# Fitting an antibody to a Fusobacterium ACT domain

The starting design is an antibody Fv, a pair of heavy-chain and light-chain variable domains, with no reliably predicted position on its target, an ACT domain-containing protein from Fusobacterium. All structures and binding effects here are computed, so none should be taken as an experimental result.

Target sequence: MTTLYIKARYTPWTLSRLMGLTSRLGILIRNISLDVEEKDSTISISFEEELSKSTHLKKQIERLVDVFEVKEA

Starting design: VH: QVQLVQSGAEVKKPGASVKVSCKASGYTFTYGFIHWVRQAPGQRLEWMGWILPDGGYTRYSQKFQDRVTITRDTSTTTAYMELSSLRSEDTAVYYCALRDNYDEINALDIWGQGTMVTVSS VL: DIVMTQSPDSLAVSLGERATINCKSSQSLDDDDYGNYYLAWYQQKPGQPPNLLIYWATKRASGVPDRFSGSGSGTDFTLTISSLQAEDVAVYYCHQGYSVPQTFGGGTKVEIK

Structure prediction before any mutation:
């Protein structure tokens, strides 16, 4: 079980962008949550995948222009 | 009334550093992103990075990551871009620009007037 | 890095005629399922900073005349000036705001024929 904690600027498209990345990689999400604080969001995504796929997803999320930070638990 | 006013033109020698200021007014400074974009004479616009003044988060173009530092002072509503180890190819106009997310415009809608930095030996 | 390729490099158009500028990205600027593209167009006149014209590929920024329109999807985008005016002489840039580093096209200089 891998969980990524993502801090990003909240926009109408933030969550859909993240879902698109997970979908393109074929990642089966076990849990997702969104917590919005003014114009910022904290998003958690939990999934089971190989380390290489998890690392790739994390790097792709980090390249998104509205993403401030990605942490792995 | 949203406005970004930059510091004046600078002439530097190779190996020096330059720090350009960008004074913001007419909006809540801690909310919007301040981007830095440069343009060498006759060349395309080149994105350098951004800062979110709330929290001081930054993102940099990998090209500049070793040499650029973007900072802010929330008490003076001013952002700064410092570029070190200057080379002649760093001769350019340096712009700051605001990305305001309140209106869901995900683009650079307010630009500073530009700061010419000339690097010559 | 997403490469933004503009064509043509320069364009001469008679007053009142249509100008068409193309921009191609090396990868999609959005998930096609949602159709929202992180693509903007800027106008830059000599000695001035860029001025935002179009964002989200198709939406005009405040104060931009109706003769400017943006279109396109996927990786292919177009800026159209339906009836060129003298004040439209400028260099036009496309810009992707999808991923870091953000990148600009090489520019298209529009002149009066």
């Amino acid at each position: 079980m891998t969980t990524l904690y993502i801090k990003a600027r909240y926009t109408p498209w933030t969550l859909s962008r993240l879902m698109g990345l997970t979908s393109r990689l074929g990642i089966l999400i076990r849990n997702i949550s969104l917590d919005v604080e003014e114009k910022d969001s904290t998003i958690s995504i939990s999934f089971e995948e190989e380390l290489s796929k998890s690392t790739h997803l994390k790097k792709q999320i980090e390249r998104l222009v509205d993403v401030f930070e990605v942490k792995e638990a | 009334q949203v406005q970004l006013v930059q510091s004046g033109a600078e002439v530097k020698k190779p190996g020096a550093s330059v720090k350009v200021s960008c004074k913001a007014s007419g909006y809540t400074f801690t909310y919007g992103f301040i981007h830095w974009v440069r343009q060498a004479p006759g060349q395309r616009l080149e994105w350098m990075g951004w800062i979110l003044p709330d929290g001081g988060y930054t993102r940099y173009s990998q090209k500049f990551q070793d040499r650029v530092t973007i900072t802010r002072d929330t008490s003076t509503t001013t952002a700064y871009m410092e570029l070190s180890s200057l080379r002649s190819e760093d001769t350019a106009v340096y712009y700051c620009a605001l990305r305001d997310n309140y209106d869901e415009i995900n683009a650079l809608d307010i630009w500073g007037q530009g700061t010419m930095v000339t690097v010559s030996s | 890095d997403i490469v933004m390729t503009q064509s043509p490099d320069s364009l001469a158009v008679s007053l009142g005629e249509r100008a068409t500028i193309n921009c191609k990205s090396s990868q999609s600027l959005d998930d096609d399922d949602y159709g929202n593209y992180y693509l903007a167009w800027y106008q830059q006149k000599p000695g001035q900073p860029p001025n935002l014209l179009i964002y989200w590929a198709t939406k005009r920024a405040s104060g931009v005349p109706d003769r400017f329109s943006g279109s396109g999807s996927g990786t292919d985008f177009t800026l159209t000036i339906s009836s060129l005016q003298a004040e439209d002489v400028a260099v036009y840039y496309c810009h992707q705001g999808y991923s870091v580093p953000q990148t600009f096209g090489g520019g298209t200089k529009v002149e009066i024929k």

Residues are numbered sequentially along each chain, not by an antibody scheme. Each design is made from, and compared with, the best one so far, called the parent.

## Polar and aromatic residues across the binding loops

What does heavy-chain Y31→D/D54→Y do? It is predicted to impair binding. An aromatic ring and an acid trade places between CDR-H1 and CDR-H2, but neither this design nor the parent docks reliably, so contacts cannot say why.

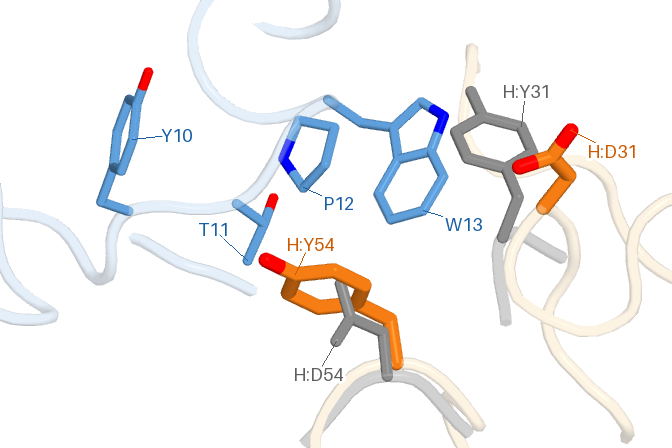
Heavy-chain Y31→D/D54→Y, with the old binder laid onto the new pose, shows old side chains in gray, new ones in orange and target Y10, T11, P12 and W13 in blue. In every panel, a dashed line is a polar contact in that particular model; only those that persist from model to model count as bonds in the text.

How does heavy-chain Y102→I with light-chain Y98→Q fare? It scores below the parent. CDR-H3 and CDR-L3 each lose a ring, one to a branched hydrocarbon and one to an amide, and the placement stays uncertain.

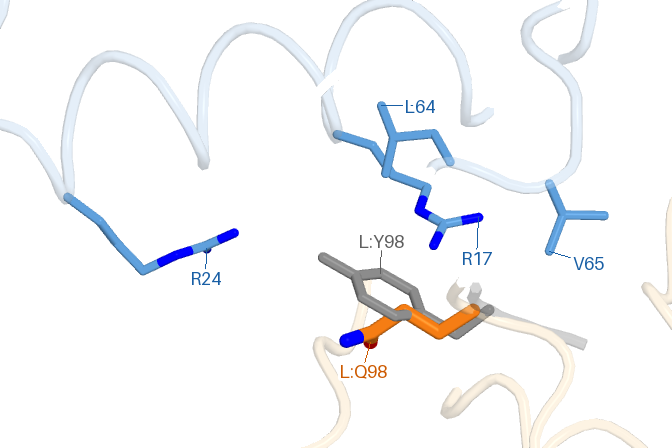
Light-chain Y98→Q is shown with target R17, R24, L64 and V65.

What about heavy-chain D54→Y alone? It underperforms in silico. Exchanging a negative charge for a ring in CDR-H2 leaves the binding site unresolved.

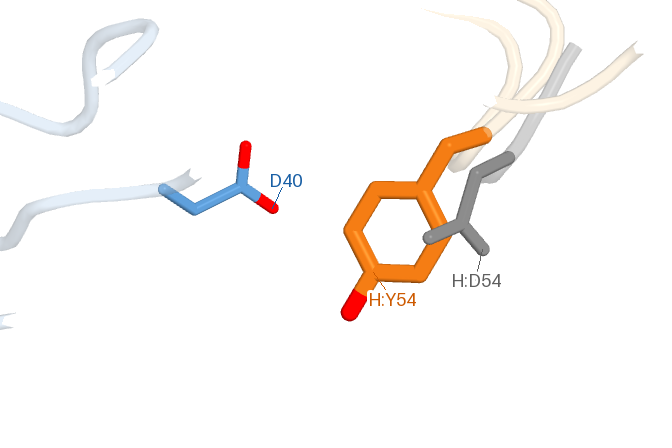
Heavy-chain D54→Y is shown with target D40.

What follows from heavy-chain E104→D/L108→I? The pair is predicted to be deleterious. These conservative CDR-H3 changes shorten an acid and move a hydrophobic branch, without settling the antibody on the target.

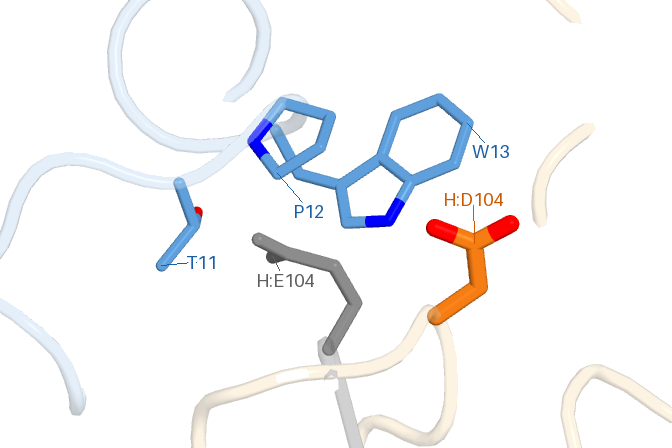
Heavy-chain E104→D appears with target T11, P12 and W13.

How does light-chain S99→Y compare with the parent? It scores below it. A small hydroxyl side chain in CDR-L3 becomes a large aromatic one, with no trustworthy contacts to interpret.

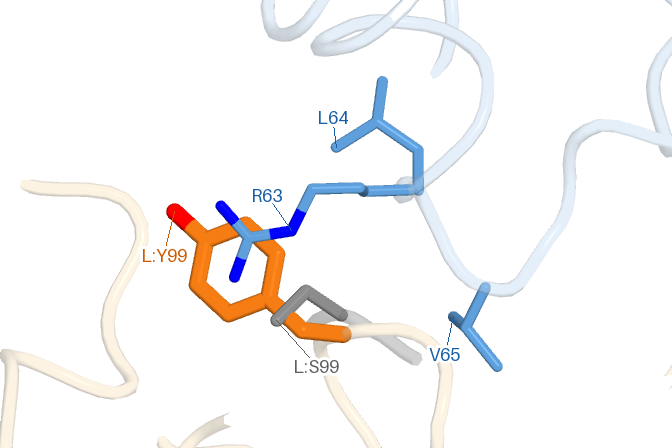
Light-chain S99→Y appears with target R63, L64 and V65.

What happens with light-chain D31→Q/N36→W? The changes are predicted to impair binding. CDR-L1 loses a charge and gains a bulky indole, while the docking remains doubtful.

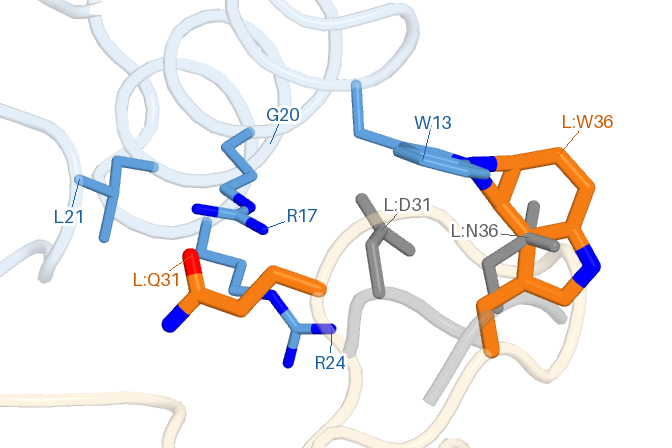
Light-chain D31→Q/N36→W is drawn with target W13, R17, G20, L21 and R24.

And light-chain W56→Y/Y98→E? This design also underperforms in silico, so the starting design remains the parent. A smaller ring in CDR-L2 and a new acid in CDR-L3 yield no dependable pose.

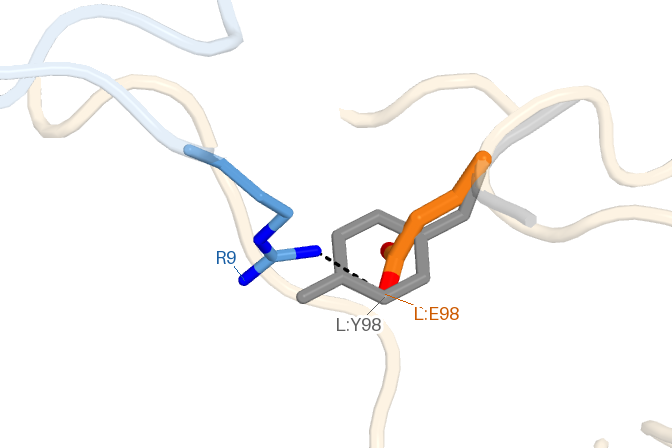
Light-chain Y98→E is drawn with target R9, with the old binder laid onto the new pose.

What does light-chain Q102→L do? It is predicted to improve binding, and this design becomes the parent. With glutamine the antibody has no clear placement, whereas the CDR-L3 leucine rests against target V65. That valine lies in a loop, and matching it with another nonpolar side chain plausibly gives the antibody an anchor.

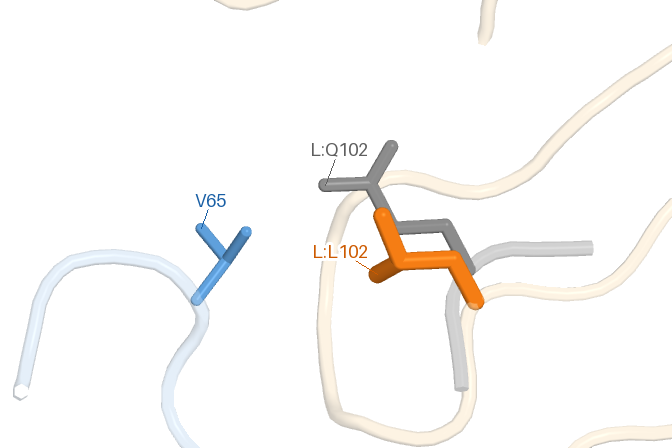
Light-chain Q102→L is shown with target V65.

## Around target D40, W13 and the V65 loop

What comes of heavy-chain D54→Y with light-chain S99→Y? The design scores above the parent, and both changes are carried forward. Heavy-chain D54 sits near another acid, target D40, so the tyrosine, which only grazes D40, probably relieves repulsion. Light-chain Y99 keeps serine's contact with target R63 and extends to L64.

Elsewhere, heavy-chain W50 gains a hydrogen bond to the target V65 backbone and light-chain Y38 gains one to target R17, although light-chain D1 loses its salt bridge to target R63. Neither change can take sole credit. Each underperforms alone in the starting design, so their value may depend on each other or on light-chain L102.

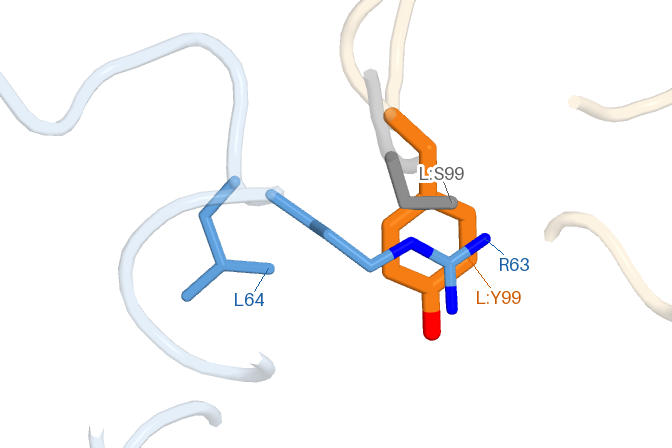
Light-chain S99→Y is shown with target R63 and L64.

How does light-chain W56→L/G97→I fare? It is predicted to be deleterious. Leucine still meets target W13, and isoleucine, like the glycine before it, only brushes target V65. Light-chain Y34 loses contact with W13, while light-chain D31 gains a hydrogen bond to target S16. Less aromatic packing around W13 may be the cost, though the changes are not separated.

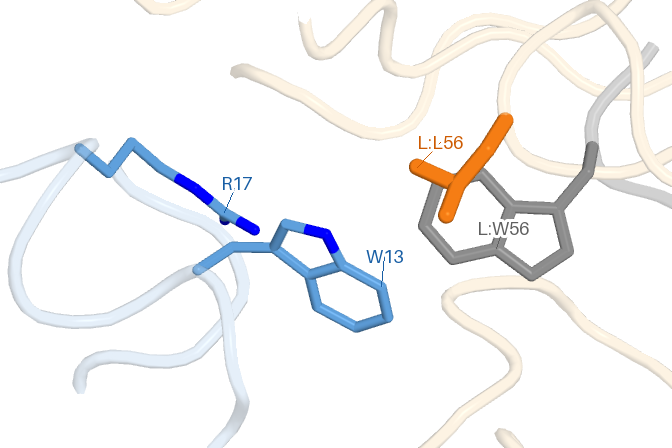
Light-chain W56→L appears with target W13 and R17.

What is the effect of light-chain V100→Y? The design scores far below the parent. This CDR-L3 valine lies against target V65 and makes a backbone-to-backbone hydrogen bond with target R63. Tyrosine touches both and bonds to the V65 backbone, but the R63 backbone pairing disappears, as do heavy-chain W50's bond to V65 and heavy-chain F33's contact with target R9. The ring seems too large to preserve the fit, despite new contacts elsewhere.

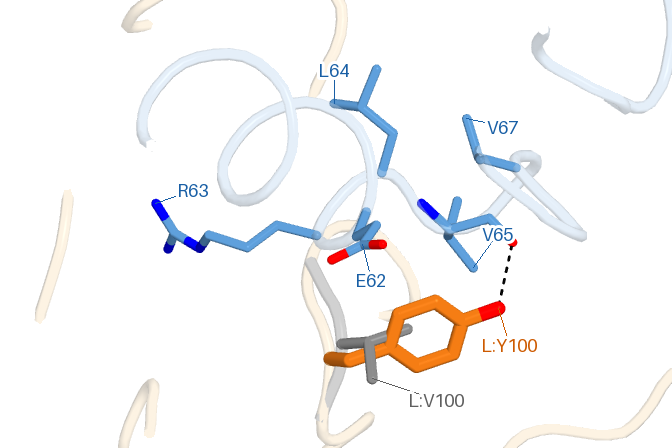
Light-chain V100→Y appears with target E62, R63, L64, V65 and V67.

What about light-chain Y38→S? It is predicted to be roughly neutral, and the parent stays. The CDR-L1 tyrosine leans on target R17 and hydrogen-bonds to it, whereas serine hardly reaches it. Light-chain D32 also loses its salt bridge to target R24, and light-chain Y34 leaves target W13. New CDR-H3 contacts with target R9, T11 and V65 may compensate.

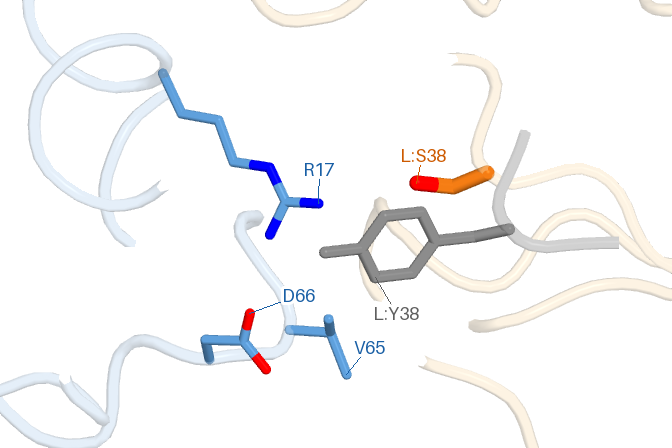
Light-chain Y38→S is drawn with target R17, V65 and D66.

## The target's strands and neighboring loops

Where does heavy-chain Y57→V with light-chain D31→N land? It underperforms the parent in silico. The CDR-H2 tyrosine spans target strand residues K7, F68 and E69, while valine reaches only F68. Light-chain residue 31 shifts its glancing contacts from target W13 and S16 to R17, G20 and R24, and the R24 salt bridge and light-chain Y34's contact with W13 again vanish. Reduced coverage of the strands is a plausible cause, but is not isolated.

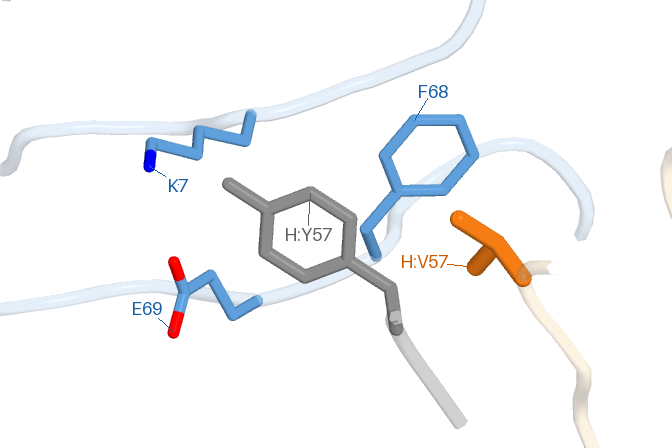
Heavy-chain Y57→V is drawn with target K7, F68 and E69.

What happens when heavy-chain N106→D accompanies light-chain L102→F? The combination is predicted to impair binding. The CDR-H3 asparagine skims target V65, whereas aspartate puts a negative charge near target D66. Phenylalanine keeps leucine's contact with V65, but heavy-chain W50 loses its hydrogen bond there and light-chain Y98 leaves target L64. Repulsion, extra bulk or both could be responsible.

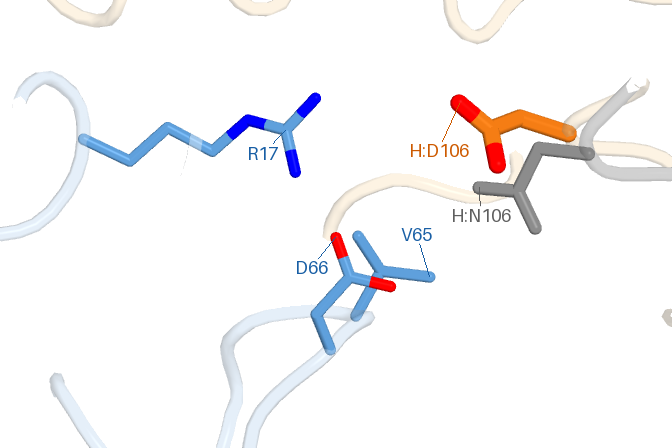
Heavy-chain N106→D is shown with target R17, V65 and D66.

How does light-chain G97→R/L102→G compare? It is predicted to be strongly deleterious. In the parent, both positions face target V65, the glycine only marginally, and afterward the antibody has no reliable placement. Removing the leucine while bringing a large charged group toward a nonpolar residue probably undoes the anchor.

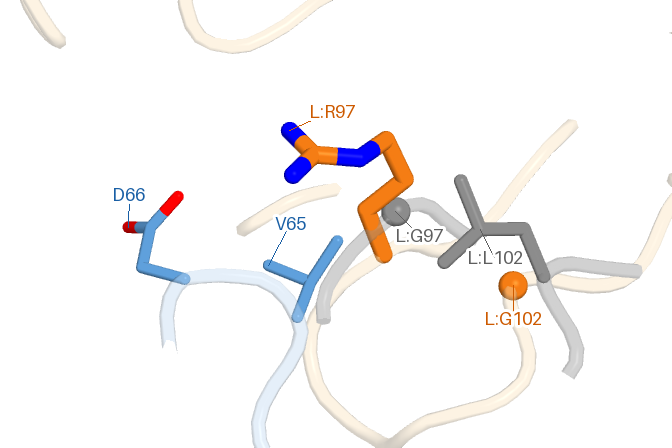
Light-chain G97→R/L102→G is laid onto the parent's pose, with target V65 and D66.

What does heavy-chain Y31→D/N101→Y do? It outperforms the parent in silico by a wide margin and takes its place. In CDR-H1, Y31 touches target K39 and bonds through its backbone to target R9. Aspartate gives up that bond but keeps the K39 contact and adds a salt bridge to it. In CDR-H3, N101 scarcely meets R9, whereas tyrosine lies against R9 and K39, bonds to R9 through its own backbone, and hydrogen-bonds to the backbones of target Y10 and K39.

Heavy-chain Y54 also gains contact with target E38 and K39, and heavy-chain Y57 bonds to target D40, while the light chain loses the R24 salt bridge and Y38's packing against target R17. An acid for lysine's charge and a ring for the long stems of lysine and arginine look complementary, though their individual shares are unknown.

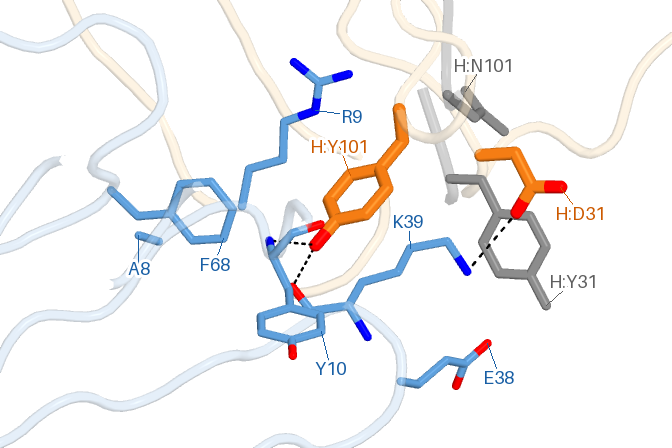
Heavy-chain Y31→D/N101→Y appears with target A8, R9, Y10, E38, K39 and F68.

What follows from heavy-chain Y57→P/R59→G? The design scores far below the parent. Heavy-chain Y57 covers target K7, D40 and F68, while heavy-chain R59 touches F68 and hydrogen-bonds to the backbones of target E62, L64 and V67. With both replaced, the docking becomes uncertain. Proline and glycine cannot supply those side-chain bonds and may also reshape CDR-H2.

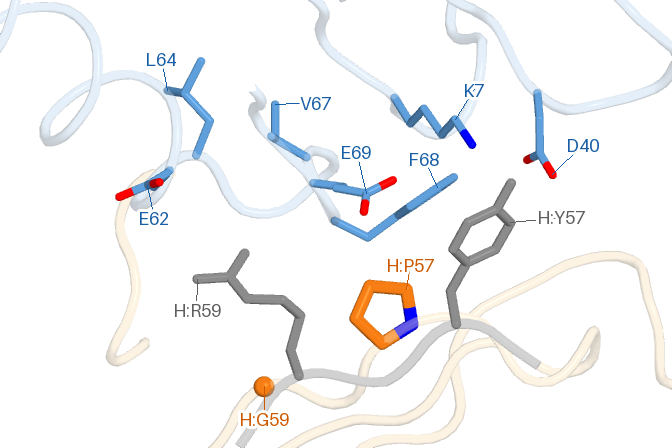
Heavy-chain Y57→P/R59→G appears with target K7, D40, E62, L64, V67, F68 and E69.

## The whole interface

The best design carries heavy-chain Y31→D/D54→Y/N101→Y and light-chain S99→Y/Q102→L. It scores far above the starting design and has a confidently predicted interface.

Its sequence: VH: QVQLVQSGAEVKKPGASVKVSCKASGYTFTDGFIHWVRQAPGQRLEWMGWILPYGGYTRYSQKFQDRVTITRDTSTTTAYMELSSLRSEDTAVYYCALRDYYDEINALDIWGQGTMVTVSS VL: DIVMTQSPDSLAVSLGERATINCKSSQSLDDDDYGNYYLAWYQQKPGQPPNLLIYWATKRASGVPDRFSGSGSGTDFTLTISSLQAEDVAVYYCHQGYYVPLTFGGGTKVEIK

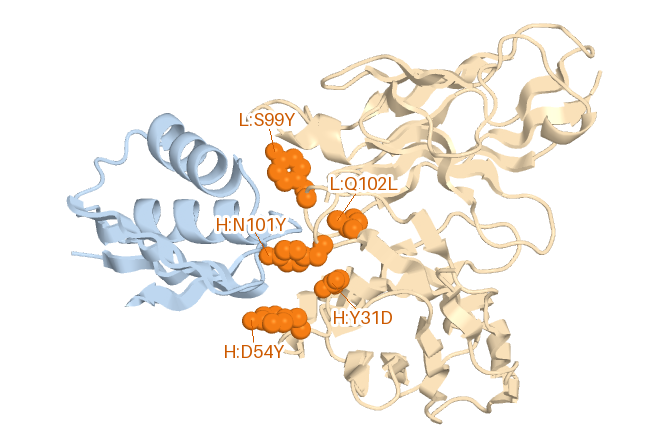
The final complex shows the target in pale blue, the binder in pale orange and the side chains that differ from the start as orange spheres.

Around target V65, the predictions favor moderately sized aliphatic side chains: leucine at light-chain 102 and valine at light-chain 100. Hydrogen bonds to the target backbone from light-chain Y98 and V100 and heavy-chain W50 and R59 surround this patch, and light-chain Y99 covers target R63 and L64.

At target R9 and K39, they favor an acid at heavy-chain 31 together with tyrosine at heavy-chain 101. Near target D40, they favor uncharged tyrosines at heavy-chain 54 and 57, the latter joining heavy-chain F33, W50, L52 and R59 around target F68. Light-chain 38 and the salt bridge to target R24 appear more negotiable.

The predictions argue against tyrosine at light-chain 100. Judging from combined changes, they also disfavor acids facing target D40 or D66, phenylalanine or glycine at light-chain 102, large residues at light-chain 97, and trimming heavy-chain Y57 and R59.